A minibinder against an NYN domain-containing protein

A tryptophan on a helix near the target's C-terminus, flanked by leucine, methionine and lysine side chains, is the landmark of this binding site. The target is an NYN domain-containing protein from a Marinimicrobia bacterium, and the binder is a three-helix design of 78 residues. All structures and binding changes described here come from computation, and none has been measured.

Target sequence: MIRYIVDGHNFIHEVPVYLELLDRNYVECQKTLFRQFQDYTDSKKVAITLIFDGNPPWNPPDESDRLEICFSGSHDEADNLIISLAEKWQRRSIIVVTRDHGIRNAVTAAGCQTMMPTNFYELIRTKKSNRPFSGGIKNKHTLTPEEVREWKELMQSELTKRKTRLNNF

Starting binder sequence: MSMFLLFYLFLDAIERAGGNAARNRRFRRWYRRNRRELWRYVREFDRMSRDPRYRDDARLFRRMYDFFRRQLDYYDQQ

A model of the two together, with the target as the first chain:
């Protein structure tokens, strides 16, 4: 089974959706990321280890067998934790998600793979849940979860499309 | 900030509010802080829908204008 080790702070800074959330509330940014990763592991046979610096500023929900969140316990120690996990596991089924060249070089030397945060976000964003659900009482202005998801996907697709056009010049 | 990113964050804030964003304290605070820029971009969707430089996307920008204008009108009245 594929396991992604996600450098949480790096992911938030490299993915525009989360970078804007960070400016408003870092704790809510972390919770939103956790929820998105939980949705992905619920729909796919993969595992995620999400790593942040420091101590937990909130209590995550009950552990999932395939999603864990790790706080390094000390400031600036997340890099060392990521590298230590990669060196412990040393498998091509381990994919470390970060843009940091130092981490990428170390984990590749240990025998793991790497992925850019933007590529991982695109991967998890395009996987749609097959859970049919009609929420509670709807008024004509309240969006259903399906409507919110569809519009979010449209906004992300347009953001990606505009970046691609610029990069082709 | 990209207009698409701001509206993505708007929709994400609605989603995190868990049912009735208009009564959610965190959403209302976020909306008040971002209201001016949201409206600026709604007006930009309208303008871009008529701009020859974006001819291939005109229907898309019109659809975005109609949708987000209605959402912002609703939250302004709350």
């Amino acid at each position: 089974m594929i396991r992604y080790i996600v450098d949480g702070h790096n992911f938030i800074h490299e993915v525009p959706v989360y970078l804007e959330l960070l400016d408003r509330n870092y704790v809510e940014c972390q919770k939103t990321l956790f929820r998105q990763f939980q949705d992905y592991t619920d729909s796919k046979k993969v595992a995620i280890t999400l790593i942040f610096d420091g101590n937990p500023p909130w209590n995550p929900p009950d552990e999932s067998d395939r999603l864990e969140i790790c706080f390094s316990g000390s400031h600036d120690e997340a890099d060392n934790l990521i590298i230590s996990l990669a060196e412990k596991w040393q498998r091509r089924s381990i994919i470390v998600v970060t843009r940091d060249h130092g981490i990428r070089n170390a984990v590749t030397a240990a025998g793991c793979q790497t992925m850019m945060p933007t590529n991982f976000y695109e991967l998890i964003r395009t996987k749609k849940s097959n859970r049919p659900f009609s929420g509670g009482i709807k008024n004509k202005h309240t969006l259903t979860p399906e409507e919110v998801r569809e519009w979010k996907e449209l906004m992300q697709s347009e953001l990606t499309k505009r970046k691609t056009r610029l990069n082709n010049f | 900030m990209s207009m698409f990113l701001l509206f993505y964050l708007f929709l994400d804030a609605i989603e995190r509010a868990g049912g009735n964003a208009a009564r959610n304290r965190r959403f209302r605070r976020w909306y008040r802080r971002n209201r001016r820029e949201l409206w600026r971009y709604v007006r930009e969707f309208d303008r871009m829908s008529r701009d020859p430089r974006y001819r291939d996307d005109a229907r898309l920008f019109r659809r975005m204008y109609d949708f987000f204008r209605r959402q912002l009108d609703y939250y302004d009245q709350q």

In the starting model, the binder's first and third helices cradle the target's W151 and M155, with salt bridges to target K152 and R162 alongside. Substitutions always refer to the binder. Each candidate is made from, and compared with, the baseline, meaning the best design up to that point.

(1) L11F/D12P/R33K/M64L is predicted to destabilize the complex. In the baseline, binder L11 lies against target W151 and K152, binder D12 forms a salt bridge with K152, and binder M64 covers target L154 and M155. Binder R33 has no consistent partner. The candidate cannot be placed reliably on the target, so its contacts are unknown. Proline is a reasonable suspect, since it removes the negative charge and interrupts backbone hydrogen bonding within the first helix, but the other substitutions may contribute. The starting design remains the baseline.

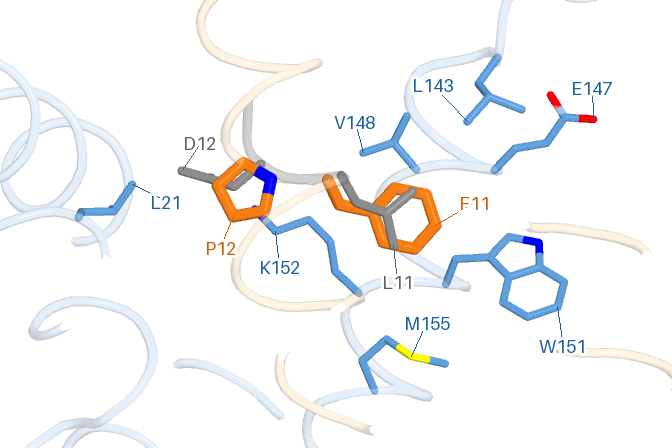
L11F and D12P, laid onto the earlier design's pose near target W151, K152 and M155, with old side chains in gray, new ones in orange and target residues in blue. In every panel, a dashed line is a polar contact in that particular model; the text goes by what most predictions agree on, which may be fewer bonds.

(2) Y74F is predicted to be harmless, with no clear gain either. The binder settles somewhat differently, but the phenylalanine on its third helix rests against target H141 just as the tyrosine does. The hydroxyl therefore seems to add little to this contact. The baseline keeps Y74.

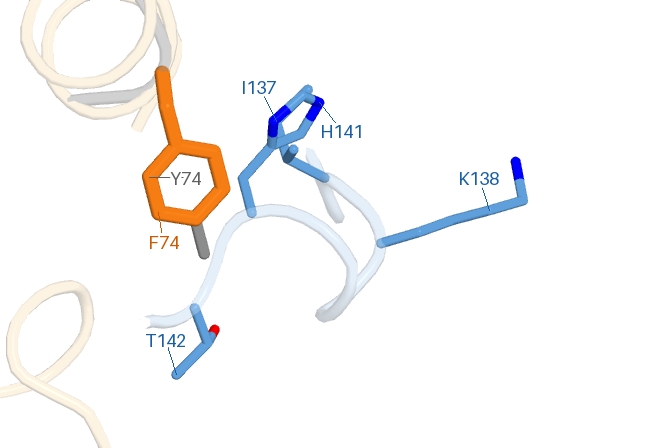
Y74F near target H141 and T142, with the old binder laid onto the new pose.

(3) With M3I, predicted binding is essentially unchanged. Binder M3, at the beginning of the first helix, makes no lasting contact, and the isoleucine only grazes target F169 in an altered pose. Exchanging nonpolar side chains at the fringe of the interface apparently matters little, and the substitution is not retained.

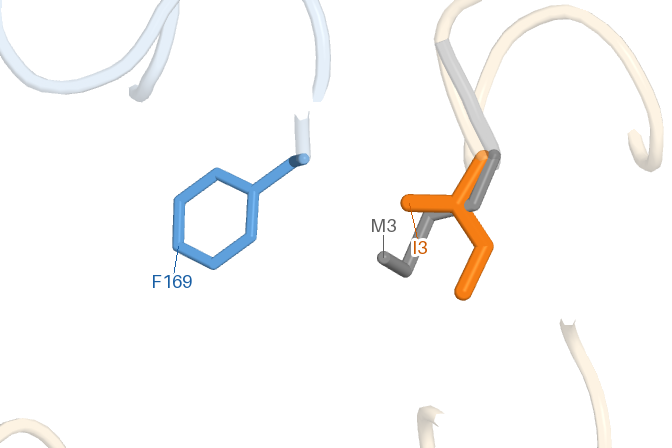
M3I beside target F169, with the old binder laid onto the new pose.

(4) R43D/F67T/R70E/D73R gives a predicted gain. On the third helix, binder F67 spans target L143 and W151, whereas the smaller threonine reaches only W151. Binder position 70 trades a glancing contact with target K140 for one with H141, and positions 43 and 73 have no regular partner before or after.

The binder also repositions. Its L11, M64 and Q71 now meet target V148, W151 and T142, respectively, while its E15, M64 and F68 lose their respective contacts with V148, L154 and M155. Less bulk at position 67 may permit a better seating, or the redistributed charges may help, but no single substitution can be credited. All four enter the baseline.

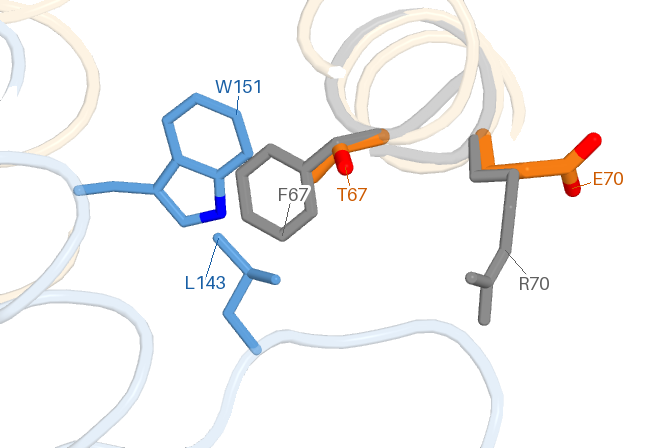
F67T and R70E with target L143 and W151, the old binder laid onto the new pose.

(5) D46L/M64Y is predicted to stabilize the complex. On the second helix, binder D46 has no stable contact, whereas leucine finds a matching nonpolar partner in target L22. Binder Y64 keeps the methionine's contacts with target W151 and M155, extends to L154 and E158, and forms a hydrogen bond with E158. Tyrosine plausibly suits this spot because its ring covers a hydrophobic patch while its hydroxyl reaches the acid at the edge.

In the adjusted pose, binder R35 forms salt bridges with target D79 and D100, and binder D57 no longer sits near the like-charged target E158. Binder F4 and L60 lose touch with target M155 and L154, respectively. The two substitutions cannot be weighed separately, and both are carried forward.

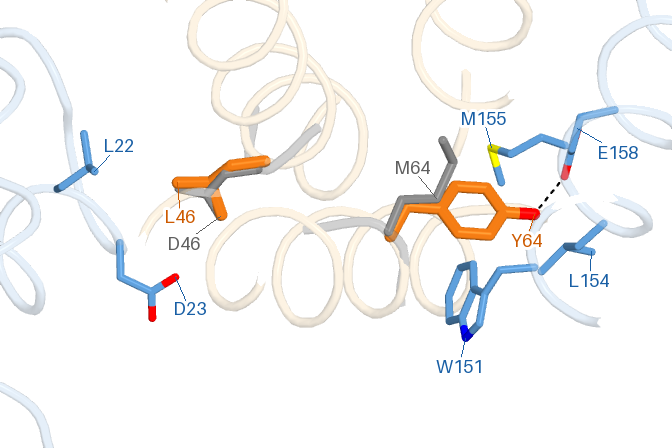
M64Y and D46L with target L22, W151, L154, M155 and E158, the old binder laid onto the new pose.

(6) F4N is predicted to be harmful. Binder F4 lies across target E158, L159 and R162, whose long side chains offer nonpolar surface to an aromatic ring. The small, polar asparagine touches M155 and L159 instead. Binder Y64 also loses its hydrogen bond and packing with target E158, and binder R73 leaves target I137. The ring thus appears to support contacts beyond its own, and the baseline retains it.

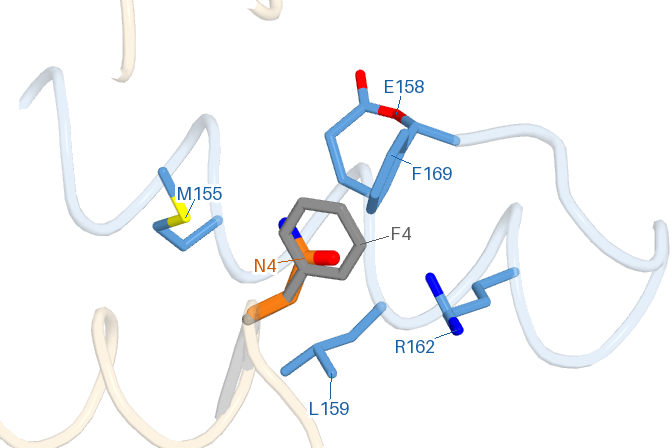
F4N among target M155, E158, L159 and R162.

(7) For Y8E/R62L, the predicted loss is large. In the baseline, binder Y8 leans against target K152 and Q156, and binder R62 pairs with target D23. No dependable model of the new complex emerges. Glutamate lacks the ring's broad surface and leucine cannot form a salt bridge, so either could be responsible. Neither is adopted.

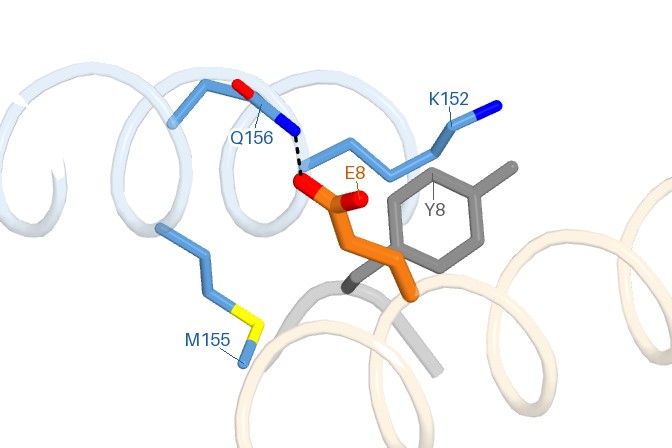
Y8E near target K152, M155 and Q156.

(8) Y65F is predicted to destabilize the complex severely. Binder Y65, on the third helix, rests against target H13, and the phenylalanine candidate has no well-defined binding arrangement. Only a hydroxyl is removed, which suggests that it matters here, unlike at position 74. The baseline shows no hydrogen bond from it to the target, however, so the contacts leave the size of the effect unexplained. Y65 stays.

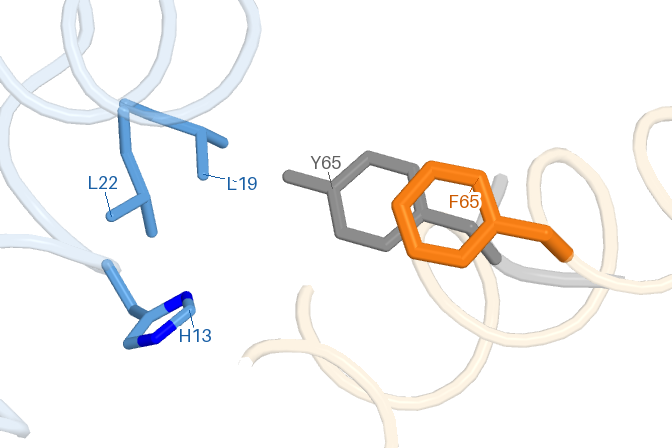
Y65F near target H13, L19 and L22.

(9) A large predicted loss follows R50A/Y64F. In the baseline, binder R50 donates a hydrogen bond to the backbone of target D23, and binder Y64 bonds to target E158 while covering W151, L154 and M155. The candidate's position on the target is too uncertain to interpret. Neither new side chain can supply the corresponding hydrogen bond, which is a likely cost, although the share of each is unknown. The baseline stands.

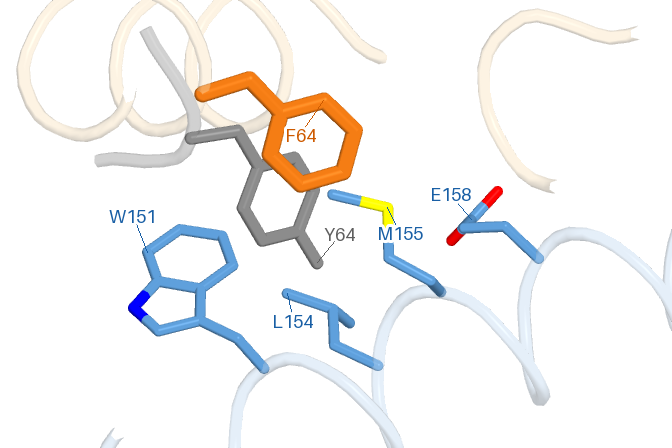
Y64F with target W151, L154, M155 and E158.

(10) Y8L/R36Y is predicted to be very harmful. Binder L8 still touches target K152 but exchanges Q156 for M155. On the second helix, binder R36 sits in an acidic cluster, forming salt bridges with target D7, D53 and D79 and lying against E77. Tyrosine makes no persistent contact there. As the binder moves, its R35 loses the bridge to target D79 and its packing against D100, and its D12 no longer lies against target K152. Removing a positive charge from among these carboxylates is the most plausible cause, though Y8L may add to it. Both substitutions are discarded.

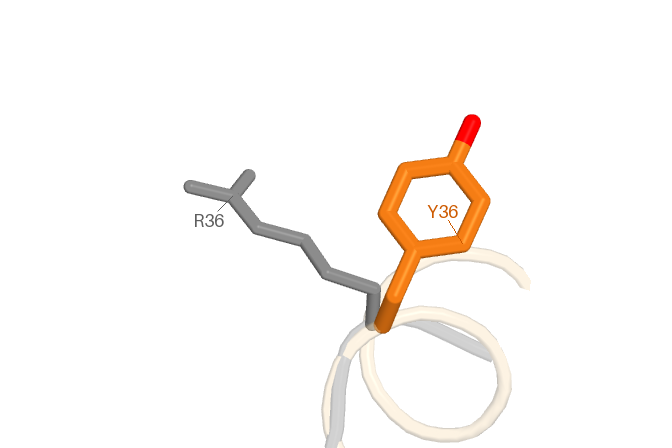
R36Y, with the old binder laid onto the new pose and no target residue near enough to be drawn.

(11) D12E/R69L is predicted to destabilize the complex greatly. Binder D12 is a salt-bridge partner of target K152. Binder R69 forms hydrogen bonds with the side chain and backbone of target H13 and also lies against L19. The candidate yields no trustworthy placement. Glutamate preserves the charge, whereas leucine gives up side-chain hydrogen bonding altogether, so R69L seems the likelier culprit, but the longer acid may also fit poorly. The baseline is unchanged.

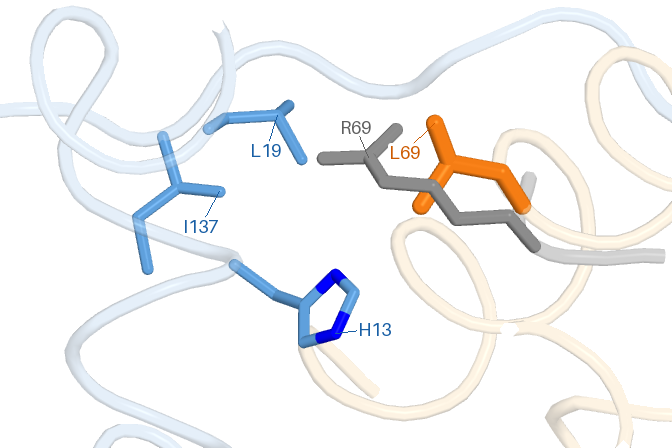
R69L near target H13, L19 and I137.

(12) W39Y/L60I brings a large predicted loss. Binder W39, on the second helix, covers target H9 and H13, and the tyrosine holds on to neither. Binder position 60 only brushes target E158, whether leucine or isoleucine. In the displaced binder, D43 loses its hydrogen bond and packing with target H9, and R36 loses its packing against target D79. These changes cluster around position 39, suggesting that the larger indole ring helps seat the second helix, although L60I is not excluded. The candidate is set aside.

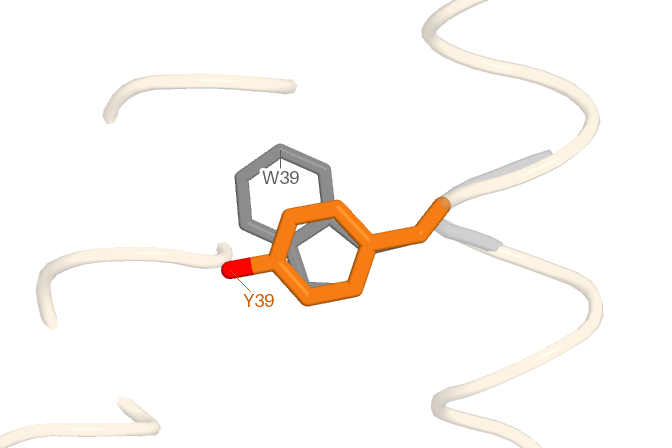
W39Y, with the old binder laid onto the new pose and no target residue within drawing range.

(13) F7Y/E70D is predicted to be harmful. Both substitutions preserve their local contacts, binder position 7 with target M155 and position 70 with target K140. The visible difference is at neighboring binder R69, which loses its hydrogen bonds to target H13. The shorter acid may disturb that arginine, or the added hydroxyl may be unwelcome beside methionine. The contacts do not settle which, and the baseline keeps F7 and E70.

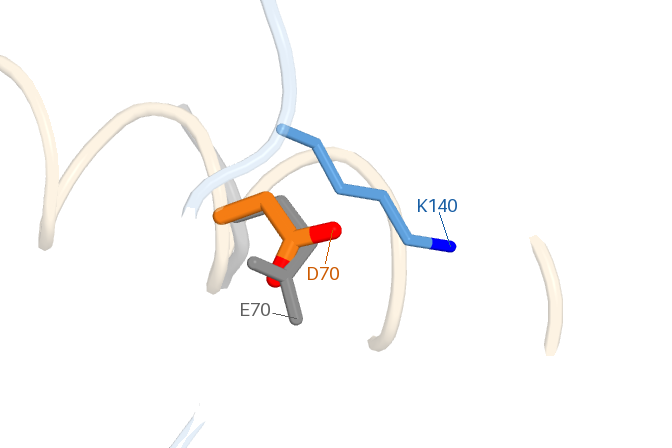
E70D beside target K140.

(14) F4A/R63E/E70K/D76E is predicted to be strongly destabilizing. In the baseline, binder F4 covers target E158, L159 and R162, binder R63 flanks target W151, and binder E70 touches target K140. Binder D76 makes a backbone hydrogen bond with target H101, close to the like-charged D100. No credible bound arrangement is obtained for the candidate. Losing the ring at position 4 is consistent with the effect of F4N, and a lysine at 70 could repel target K140, but the causes cannot be separated. None of the substitutions is kept.

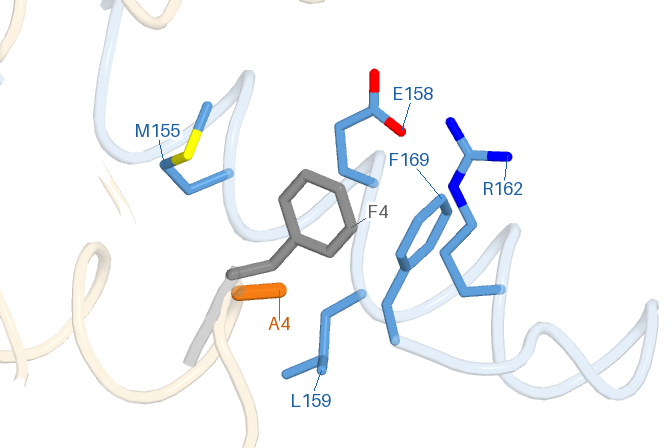
F4A, laid onto the earlier design's pose near target E158, L159 and R162.

(15) Q77G is predicted to be very helpful. Binder Q77, at the end of the third helix, lies against target R99 and forms a hydrogen bond with it. Glycine makes only light contact with target R99 and H101, so the contacts alone do not account for the gain. Removing the side chain may relieve crowding, or glycine's flexibility may let the end of the helix fit the target's surface more comfortably. This candidate becomes the baseline.

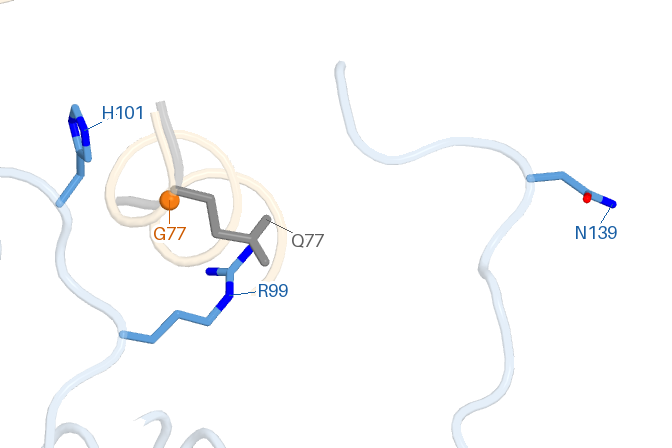
Q77G near target R99, H101 and N139.

(16) Y8E/R32N results in a large predicted loss. Binder E8 forms a hydrogen bond with target Q156 but lacks the tyrosine's contact with K152, and binder D12 also stops lying against that lysine. Binder R32 bridges target D79 and D100, whereas the short, neutral asparagine engages neither. The new hydrogen bond apparently does not make up for the missing ring and charge. Every replacement of Y8 fares badly, but each accompanies the removal of an interface arginine, so the importance of Y8 itself remains uncertain. The baseline is retained.

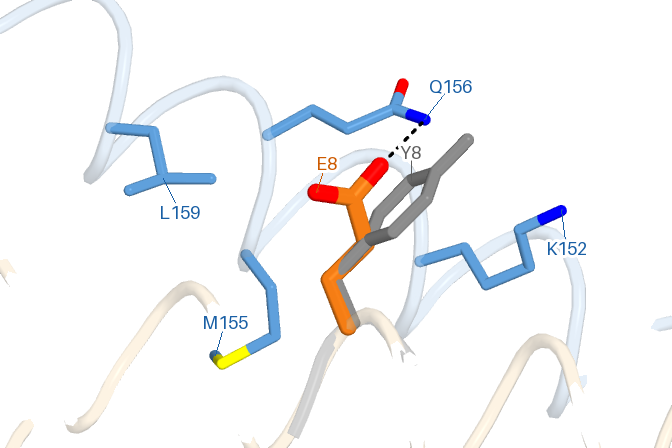
Y8E with target K152, M155, Q156 and L159.

The best design overall is candidate 15, which carries R43D/D46L/M64Y/F67T/R70E/D73R/Q77G. Its interface is modelled with confidence, and it is predicted to bind far better than the starting design.

Final binder sequence: MSMFLLFYLFLDAIERAGGNAARNRRFRRWYRRNRRELWRYVDEFLRMSRDPRYRDDARLFRRYYDTFREQLRYYDGQ

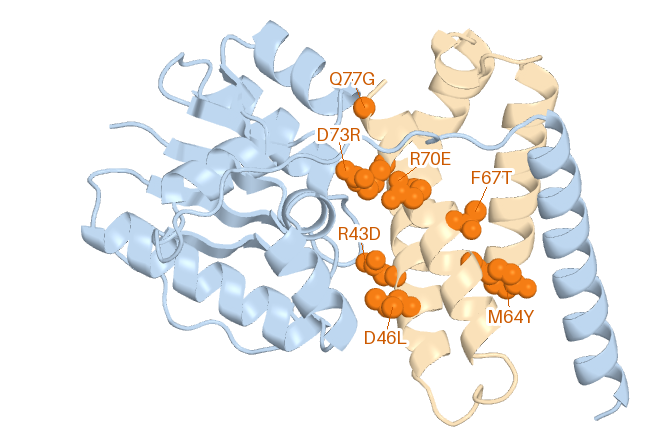
The final complex, with the target in pale blue, the binder in pale orange and side chains that differ from the start as orange spheres.

The predictions favor a binder that engages several distinct surfaces of this target. Around the target helix bearing W151 and M155, they favor aromatic and aliphatic side chains at binder positions 4, 7, 8, 11 and 68, with a tyrosine at 64 that also bonds to target E158. Binder acids at 12, 15 and 57 complement target K152 and R162. The acidic patch of target D7, D53, D79 and D100 is best met by binder arginines at 32, 35 and 36. Around target H9 and H13, the models prefer binder W39, Y65 and the hydrogen-bonding D43 and R69. Nearby, binder L46 matches target L22, and binder R50 and R62 hold target D23. Glycine is preferred to glutamine at binder position 77, while positions 3 and 74 tolerate the conservative changes tried.

The strongest single-substitution evidence supports binder F4, Y65 and G77, and the other preferences rest on combined substitutions or modelled contacts. The predictions argue against removing interface arginines, shrinking the aromatic anchors, placing proline within the first helix, or assuming that a tyrosine hydroxyl is dispensable.